The starting design is a nanobody (VHH) of 124 residues, and it has no well-defined position on its target, an archaeal protein containing a HicB-like antitoxin domain. All structures and binding outcomes described here come from computer prediction rather than measurement. Residues are numbered sequentially along each chain, not by an antibody numbering scheme, and CDR1, CDR2 and CDR3 are the nanobody's binding loops.

Target sequence: MELQLTAVLRKEDVGGYSSVCPELEVASQGETVDEAIENLKEATELYLEGAKELGVLNEKLSEAGIEIKEGCVRKSPVLTTPIHAVMPA

Starting nanobody sequence: QVQLQQSGGGLVQAGGSLRLSCAASGRTGVFNGMGWFRQAPGKEREFVGGIRYISRSTTYADSVRGRFTISRDDAKATVYLQMNSLKPEDTAVYYCATIIGLSWDAYGLLGTIWGQGTQVTVSS

Trial 1 makes the change I54->L in the binder's CDR2. The variant's predicted grip on the target neither tightens nor loosens. With isoleucine there is no reliable pose to inspect, whereas the leucine settles against the target's E12, Y17, S18 and Q29, all in strands. Leucine has the same size as isoleucine and differs only in where it branches. Here that yields identifiable contacts without a gain, so the starting design remains the running best.

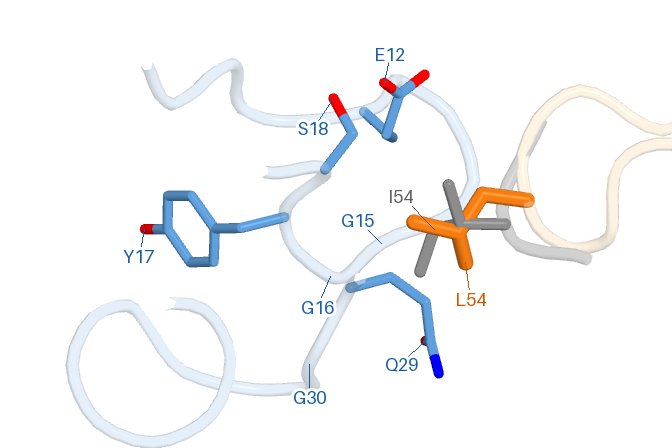
The I54->L change near target E12, Y17, S18 and Q29, with the old side chain in gray, the new one in orange and target residues in blue. Dashes in these pictures mark polar contacts in a single prediction; the discussion ignores those that don't recur across predictions.

Trial 2 combines R27->L in CDR1 with L102->F in CDR3. This variant's predicted binding is weaker than that of the running best. One change removes a positive charge, and the other replaces an aliphatic side chain with a larger aromatic ring. Neither design has a dependable pose, so contacts cannot explain the loss or assign it to either change. Both are dropped.

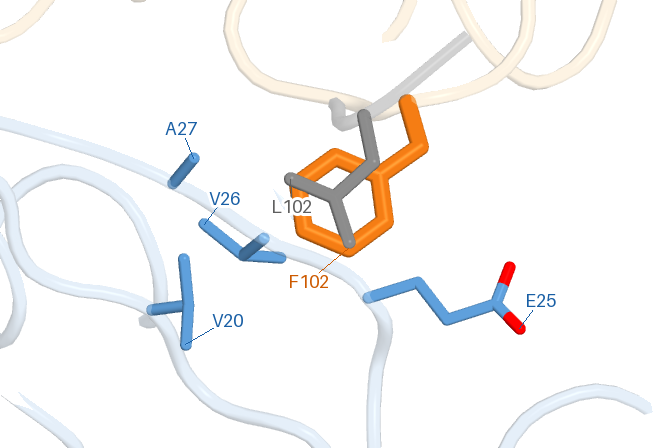
The L102->F change with target V20, E25, V26 and A27.

Trial 3 introduces R56->D in CDR2. In silico, the variant's affinity is on par with the running best. The change reverses a charge and shortens the side chain, but the nanobody still finds no settled position, so the result says little about what this residue needs. Arginine stays.

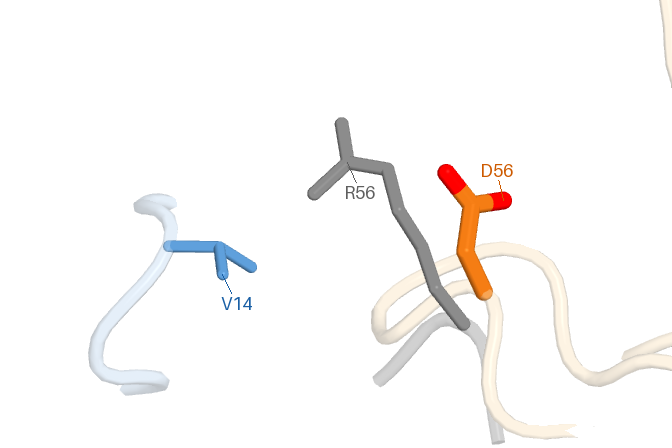
The R56->D change with target V14.

Trial 4 tests I54->A. The modelled grip on the target tightens. Where the isoleucine design has no reliable pose, alanine rests against the target's E12 and S18. Since leucine brings no gain at the same position, the likely advantage is small size: a lone methyl group may let CDR2 lie close to the strands, where a larger side chain would hold it away. This variant becomes the running best.

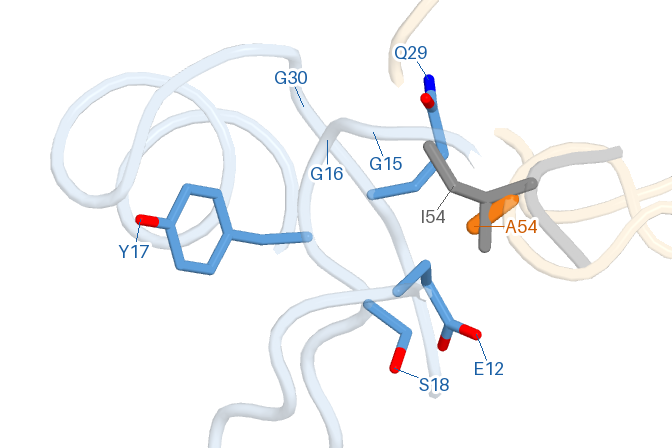
The I54->A change with target E12, Y17, S18 and Q29.

Trial 5 makes the change Y107->T in CDR3. Binding is predicted to match that of the running best. The tyrosine leans on the target's helical K60, and threonine forms a hydrogen bond to the same residue. One modest interaction apparently substitutes for another, and the change is not kept.

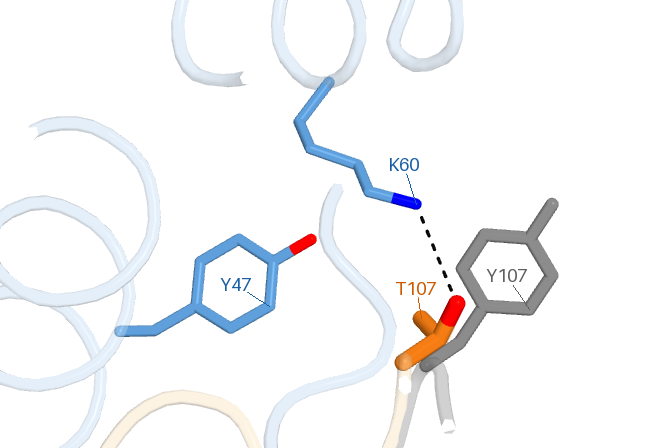
The Y107->T change with target Y47 and K60.

Trial 6 tests I100->V/D105->E, both in CDR3. Computed affinity improves over the running best. The binder's I100 forms a backbone-to-backbone hydrogen bond with the target's strand residue A27, while its side chain lies against A43, L46 and Y47 in a helix. Valine preserves that bond and the contacts with A43 and Y47, and exchanges L46 for V26. Position 105 has no lasting contact with the target as either aspartate or glutamate.

Elsewhere, the binder's A54 gains contact with target Q29, its L102 with target A27 and its Y107 with target V56, while its N32 leaves target S28. A slightly smaller hydrophobic residue may seat the loop better between strand and helix, but the two changes are not tested separately. Both pass into the new running best.

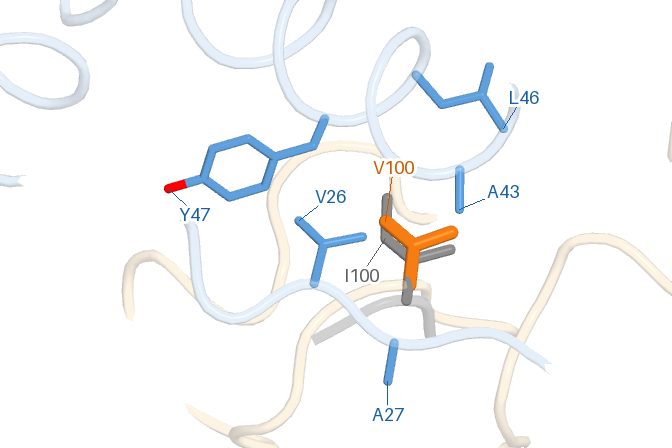
The I100->V change with target V26, A27, A43, L46 and Y47.

Trial 7 pairs S55->N in CDR2 with V100->N in CDR3. The predicted grip loosens. Position 55 stays peripheral: serine grazes target E12, and asparagine grazes E12 and V14. At position 100, asparagine keeps the backbone bond to target A27 but loses the packing against V26, A43 and Y47. The contacts just gained by the binder's A54, L102 and Y107 also disappear, and its N32 returns to target S28. A polar amide plausibly suits this hydrophobic site less well than valine or isoleucine, although the change at 55 may contribute. Neither is kept.

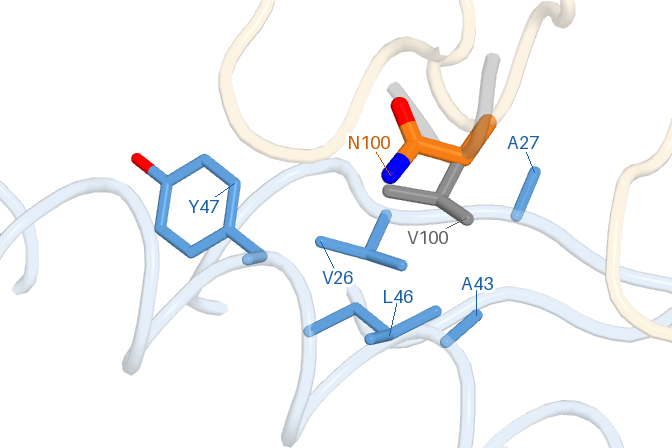
The V100->N change with target V26, A27, A43, L46 and Y47.

Trial 8 combines F31->Y in CDR1 with G101->T in CDR3. Predicted binding is much stronger than that of the running best. At position 31 either ring lies against the target's L46. At position 101, glycine only brushes target E25 and V26, whereas threonine packs against Y47. The binder's Y107 meanwhile loses its contact with target V56.

Threonine supplies a side chain where there was none and restricts a flexible backbone, either of which could help. Tyrosine adds a hydroxyl while preserving the aromatic contact. The gain belongs to the pair, and both are carried forward in the running best.

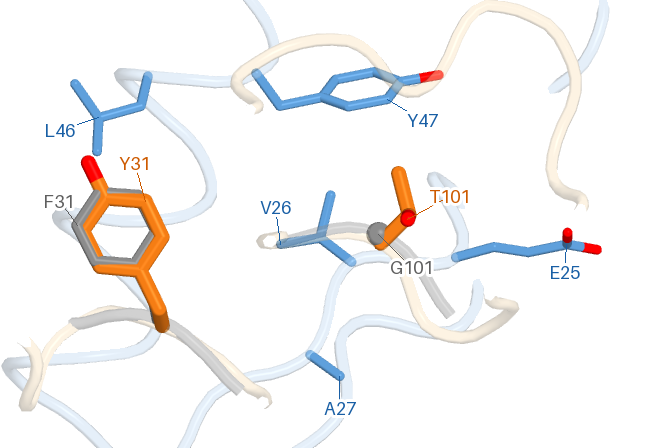
The F31->Y/G101->T changes with target E25, V26, A27, L46 and Y47.

Trial 9 tests L102->M/G111->F in CDR3. In silico, affinity falls far below the running best. The binder's L102 covers the target's strand residues V20, E25 and A27 and makes a backbone-to-backbone hydrogen bond with E25. Methionine retains all of this except the contact with A27. The binder's G111 lightly touches target L46 and Y47, while phenylalanine there presses on G50 instead.

The binder's Y31 also loses target L46, and its L110 loses target K60. This suggests that the new ring wedges the binder away from the helix, though the methionine may share the blame. Both changes are discarded.

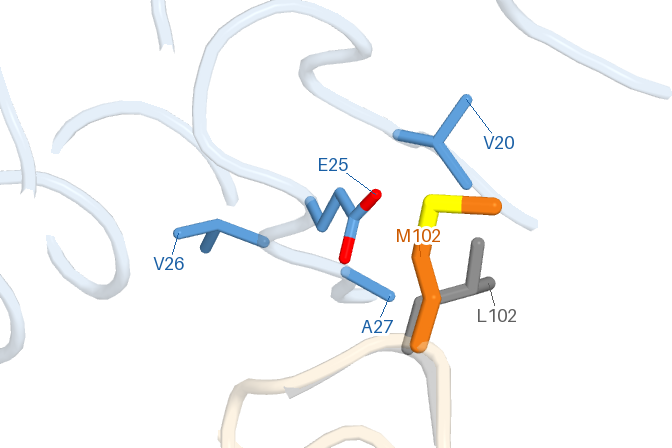
The L102->M change with target V20, E25, V26 and A27.

Trial 10 introduces L109->G in CDR3. The modelled grip is neither tighter nor looser. The leucine has no persistent contact with the target, and glycine only skims the target's G50 and L54. The neighbouring binder residue L110 loses its contact with target L54 at no evident cost. The side chain at 109 seems to contribute little, and the running best is unchanged.

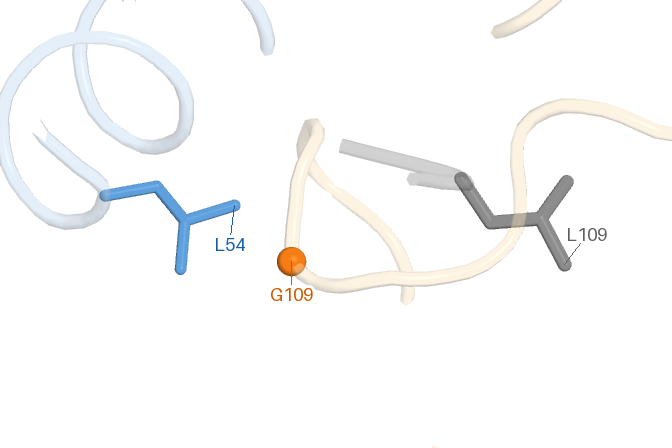
The L109->G change near target L54, with the old binder laid onto the new pose.

Trial 11 makes the change Y31->L in CDR1. Binding is predicted to be far weaker than that of the running best. Tyrosine packs against the target's L46, but with leucine the design no longer has a reliable pose. Both phenylalanine and tyrosine support this contact, so a broad aromatic ring probably matters more than hydrophobicity alone, whether for covering the helix or for shaping the loop. Tyrosine stays.

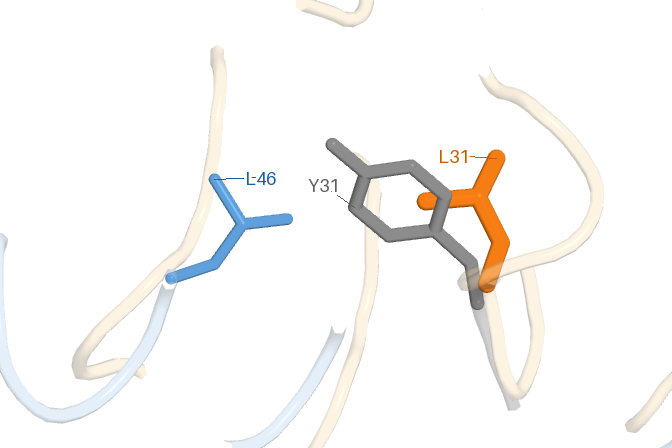
The Y31->L change with target L46.

Trial 12 tests V30->F in CDR1. Computed affinity declines sharply relative to the running best. Valine hydrogen-bonds through its backbone to the target's S28 and nestles against the helical E42 and A43. Phenylalanine keeps these interactions and also reaches target N39 and L46, so lost contacts do not explain the result. The ring may be too large for this space between strand and helix, touching more residues while fitting them less well. The change is dropped.

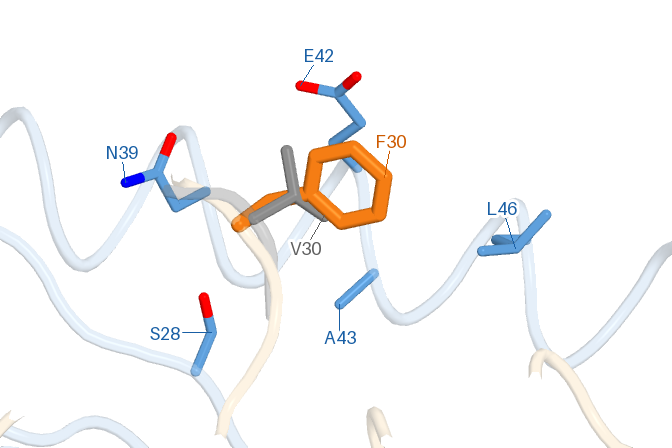
The V30->F change with target S28, N39, E42, A43 and L46.

Trial 13 introduces N32->E in CDR1. The predicted grip loosens greatly. Asparagine sits against the target's A27, and the longer glutamate extends along A27, S28 and Q29. At the same time, the binder's Y53 and A54 both lose target Q29, and its L110 loses target L54. Glutamate seems to displace CDR2 from the strand, and it may also bury a negative charge with no positive partner. Asparagine is retained.

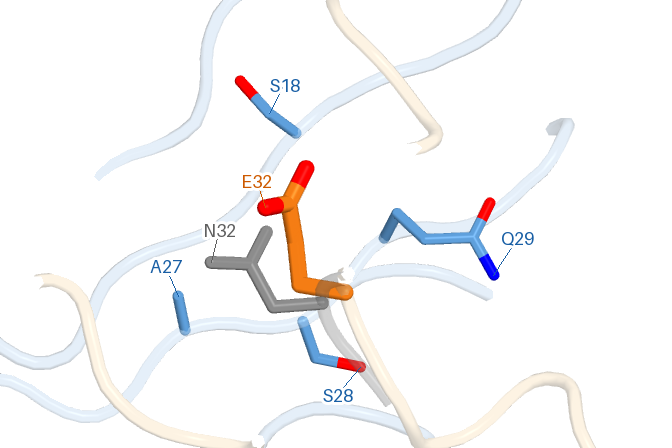
The N32->E change with target S18, A27, S28 and Q29.

Trial 14 makes the change L110->D in CDR3. The variant's modelled binding is weaker than that of the running best. Leucine spans the target's helical residues Y47, A51, L54 and K60. Aspartate contacts Y47, G50 and A51 and forms a hydrogen bond to the backbone of A51, but it no longer reaches L54 or K60. The binder's Y31 also loses target L46. The new bond probably cannot repay the cost of putting a short, charged group on a largely hydrophobic patch, and leucine stays.

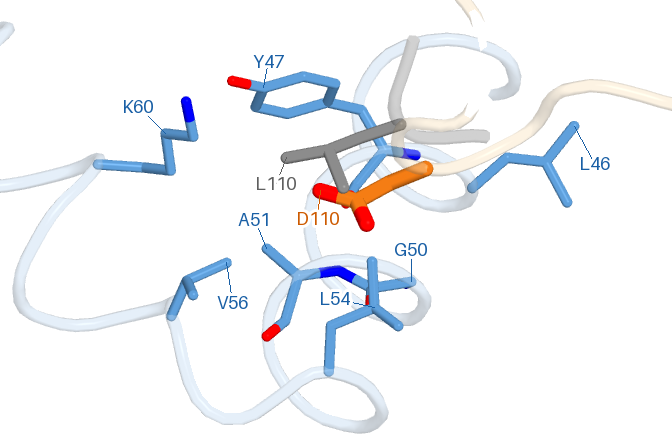
The L110->D change with target Y47, G50, A51, L54 and K60.

Trial 15 combines G29->R in CDR1 with Y107->L in CDR3. In silico, affinity is level with the running best. The binder's G29 makes backbone hydrogen bonds to target Q29 and N39. Arginine keeps them and adds a further hydrogen bond to Q29, packing against E31 and salt bridges with E31 and E35. Position 107 has no stable contact as either tyrosine or leucine. Exposed salt bridges often gain little because water competes for the charges, which may be the case here, although the two changes could also offset each other. Neither is adopted.

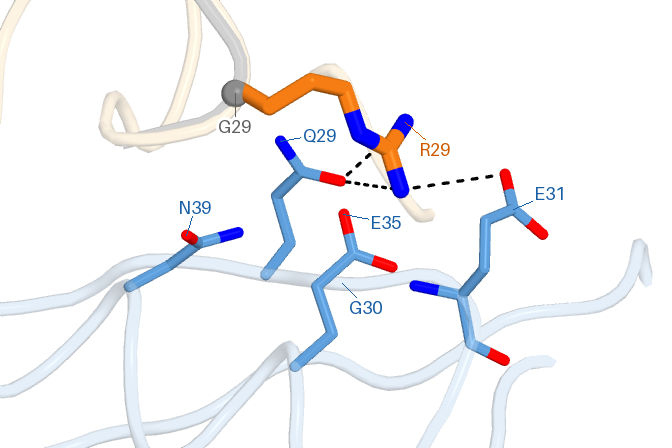
The G29->R change with target Q29, E31, E35 and N39.

Trial 16 tests L102->F on its own. The computed grip on the target loosens. Phenylalanine keeps the backbone bond to target E25 and the packing against E25 and A27, but gives up V20. Methionine in trial 9 also covers only part of this patch, missing A27 instead. Leucine's branched shape therefore appears to fit the strand surface best of the three, and it is retained.

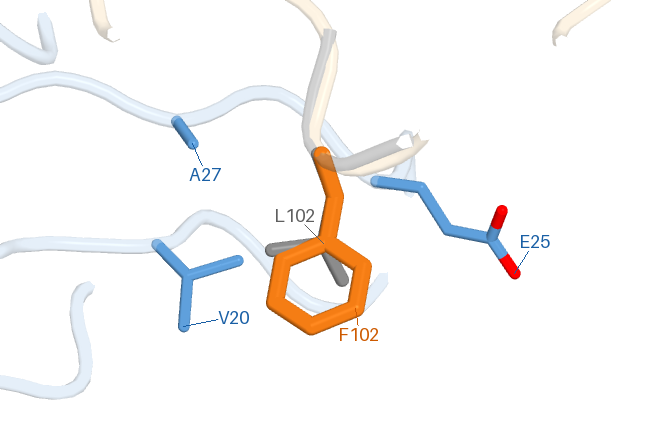
The L102->F change with target V20, E25 and A27.

Trial 17 introduces Y107->P in CDR3. Predicted binding is stronger than that of the running best. By this stage the tyrosine has no steady contact with the target, and proline merely grazes K60, so direct contacts do not account for the gain. Threonine, and leucine as part of a pair, bring no improvement here, which points to something particular to proline. Its ring restricts the backbone and may hold CDR3 in a shape suited to the target. The change is kept.

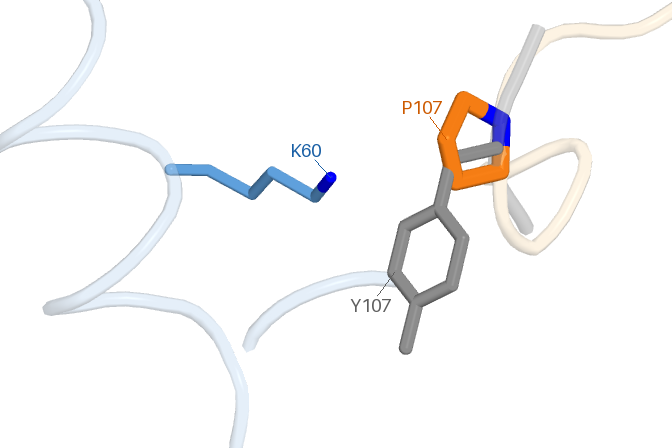
The Y107->P change with target K60.

The best design overall carries F31->Y/I54->A/I100->V/G101->T/D105->E/Y107->P. It is predicted to bind far more strongly than the starting design, and its interface is modelled with confidence.

Final nanobody sequence: QVQLQQSGGGLVQAGGSLRLSCAASGRTGVYNGMGWFRQAPGKEREFVGGIRYASRSTTYADSVRGRFTISRDDAKATVYLQMNSLKPEDTAVYYCATIVTLSWEAPGLLGTIWGQGTQVTVSS

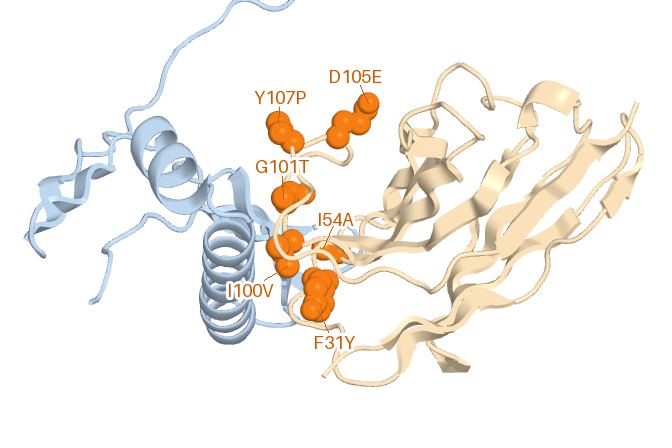
The whole final complex, with the target in pale blue, the binder in pale orange and the side chains that differ from the start as orange spheres.

The predictions favor a binder that hydrogen-bonds along the target's E25 to Q29 strand through its backbone and covers the adjacent helical surface with closely fitted side chains. In CDR3, the binder's V100 and L102 pair with the backbone of target A27 and E25. Position 100 appears to suit a compact hydrophobic residue facing target A43 and Y47, and position 102 a leucine spanning target V20, E25 and A27. The binder's T101 packs on target Y47, and position 110 favors a hydrophobic side chain that reaches across target Y47, A51, L54 and K60. Proline is favored at 107, probably for loop shape.

In CDR1, the binder's G29 and V30 supply backbone bonds to target S28, Q29 and N39, and its R27 forms a salt bridge with target E42. The predictions prefer a small branched residue at 30, an aromatic ring at 31 against target L46, and the short, neutral asparagine at 32 against target A27. In CDR2 they prefer a small residue at 54 against target E12, S18 and Q29, flanked by the binder's Y53 on target Q29 and its R56 on target V14.

The predictions disfavor phenylalanine at binder positions 30 and 102, leucine in place of the ring at 31, and acidic side chains at 32 and 110. A polar residue at 100 and a bulky one at 111 are also suspect, though each is tested only alongside another change. Extra contacts and salt bridges do not by themselves improve predicted binding, and what this target seems to reward is a side chain that fits its own site without disturbing its neighbours.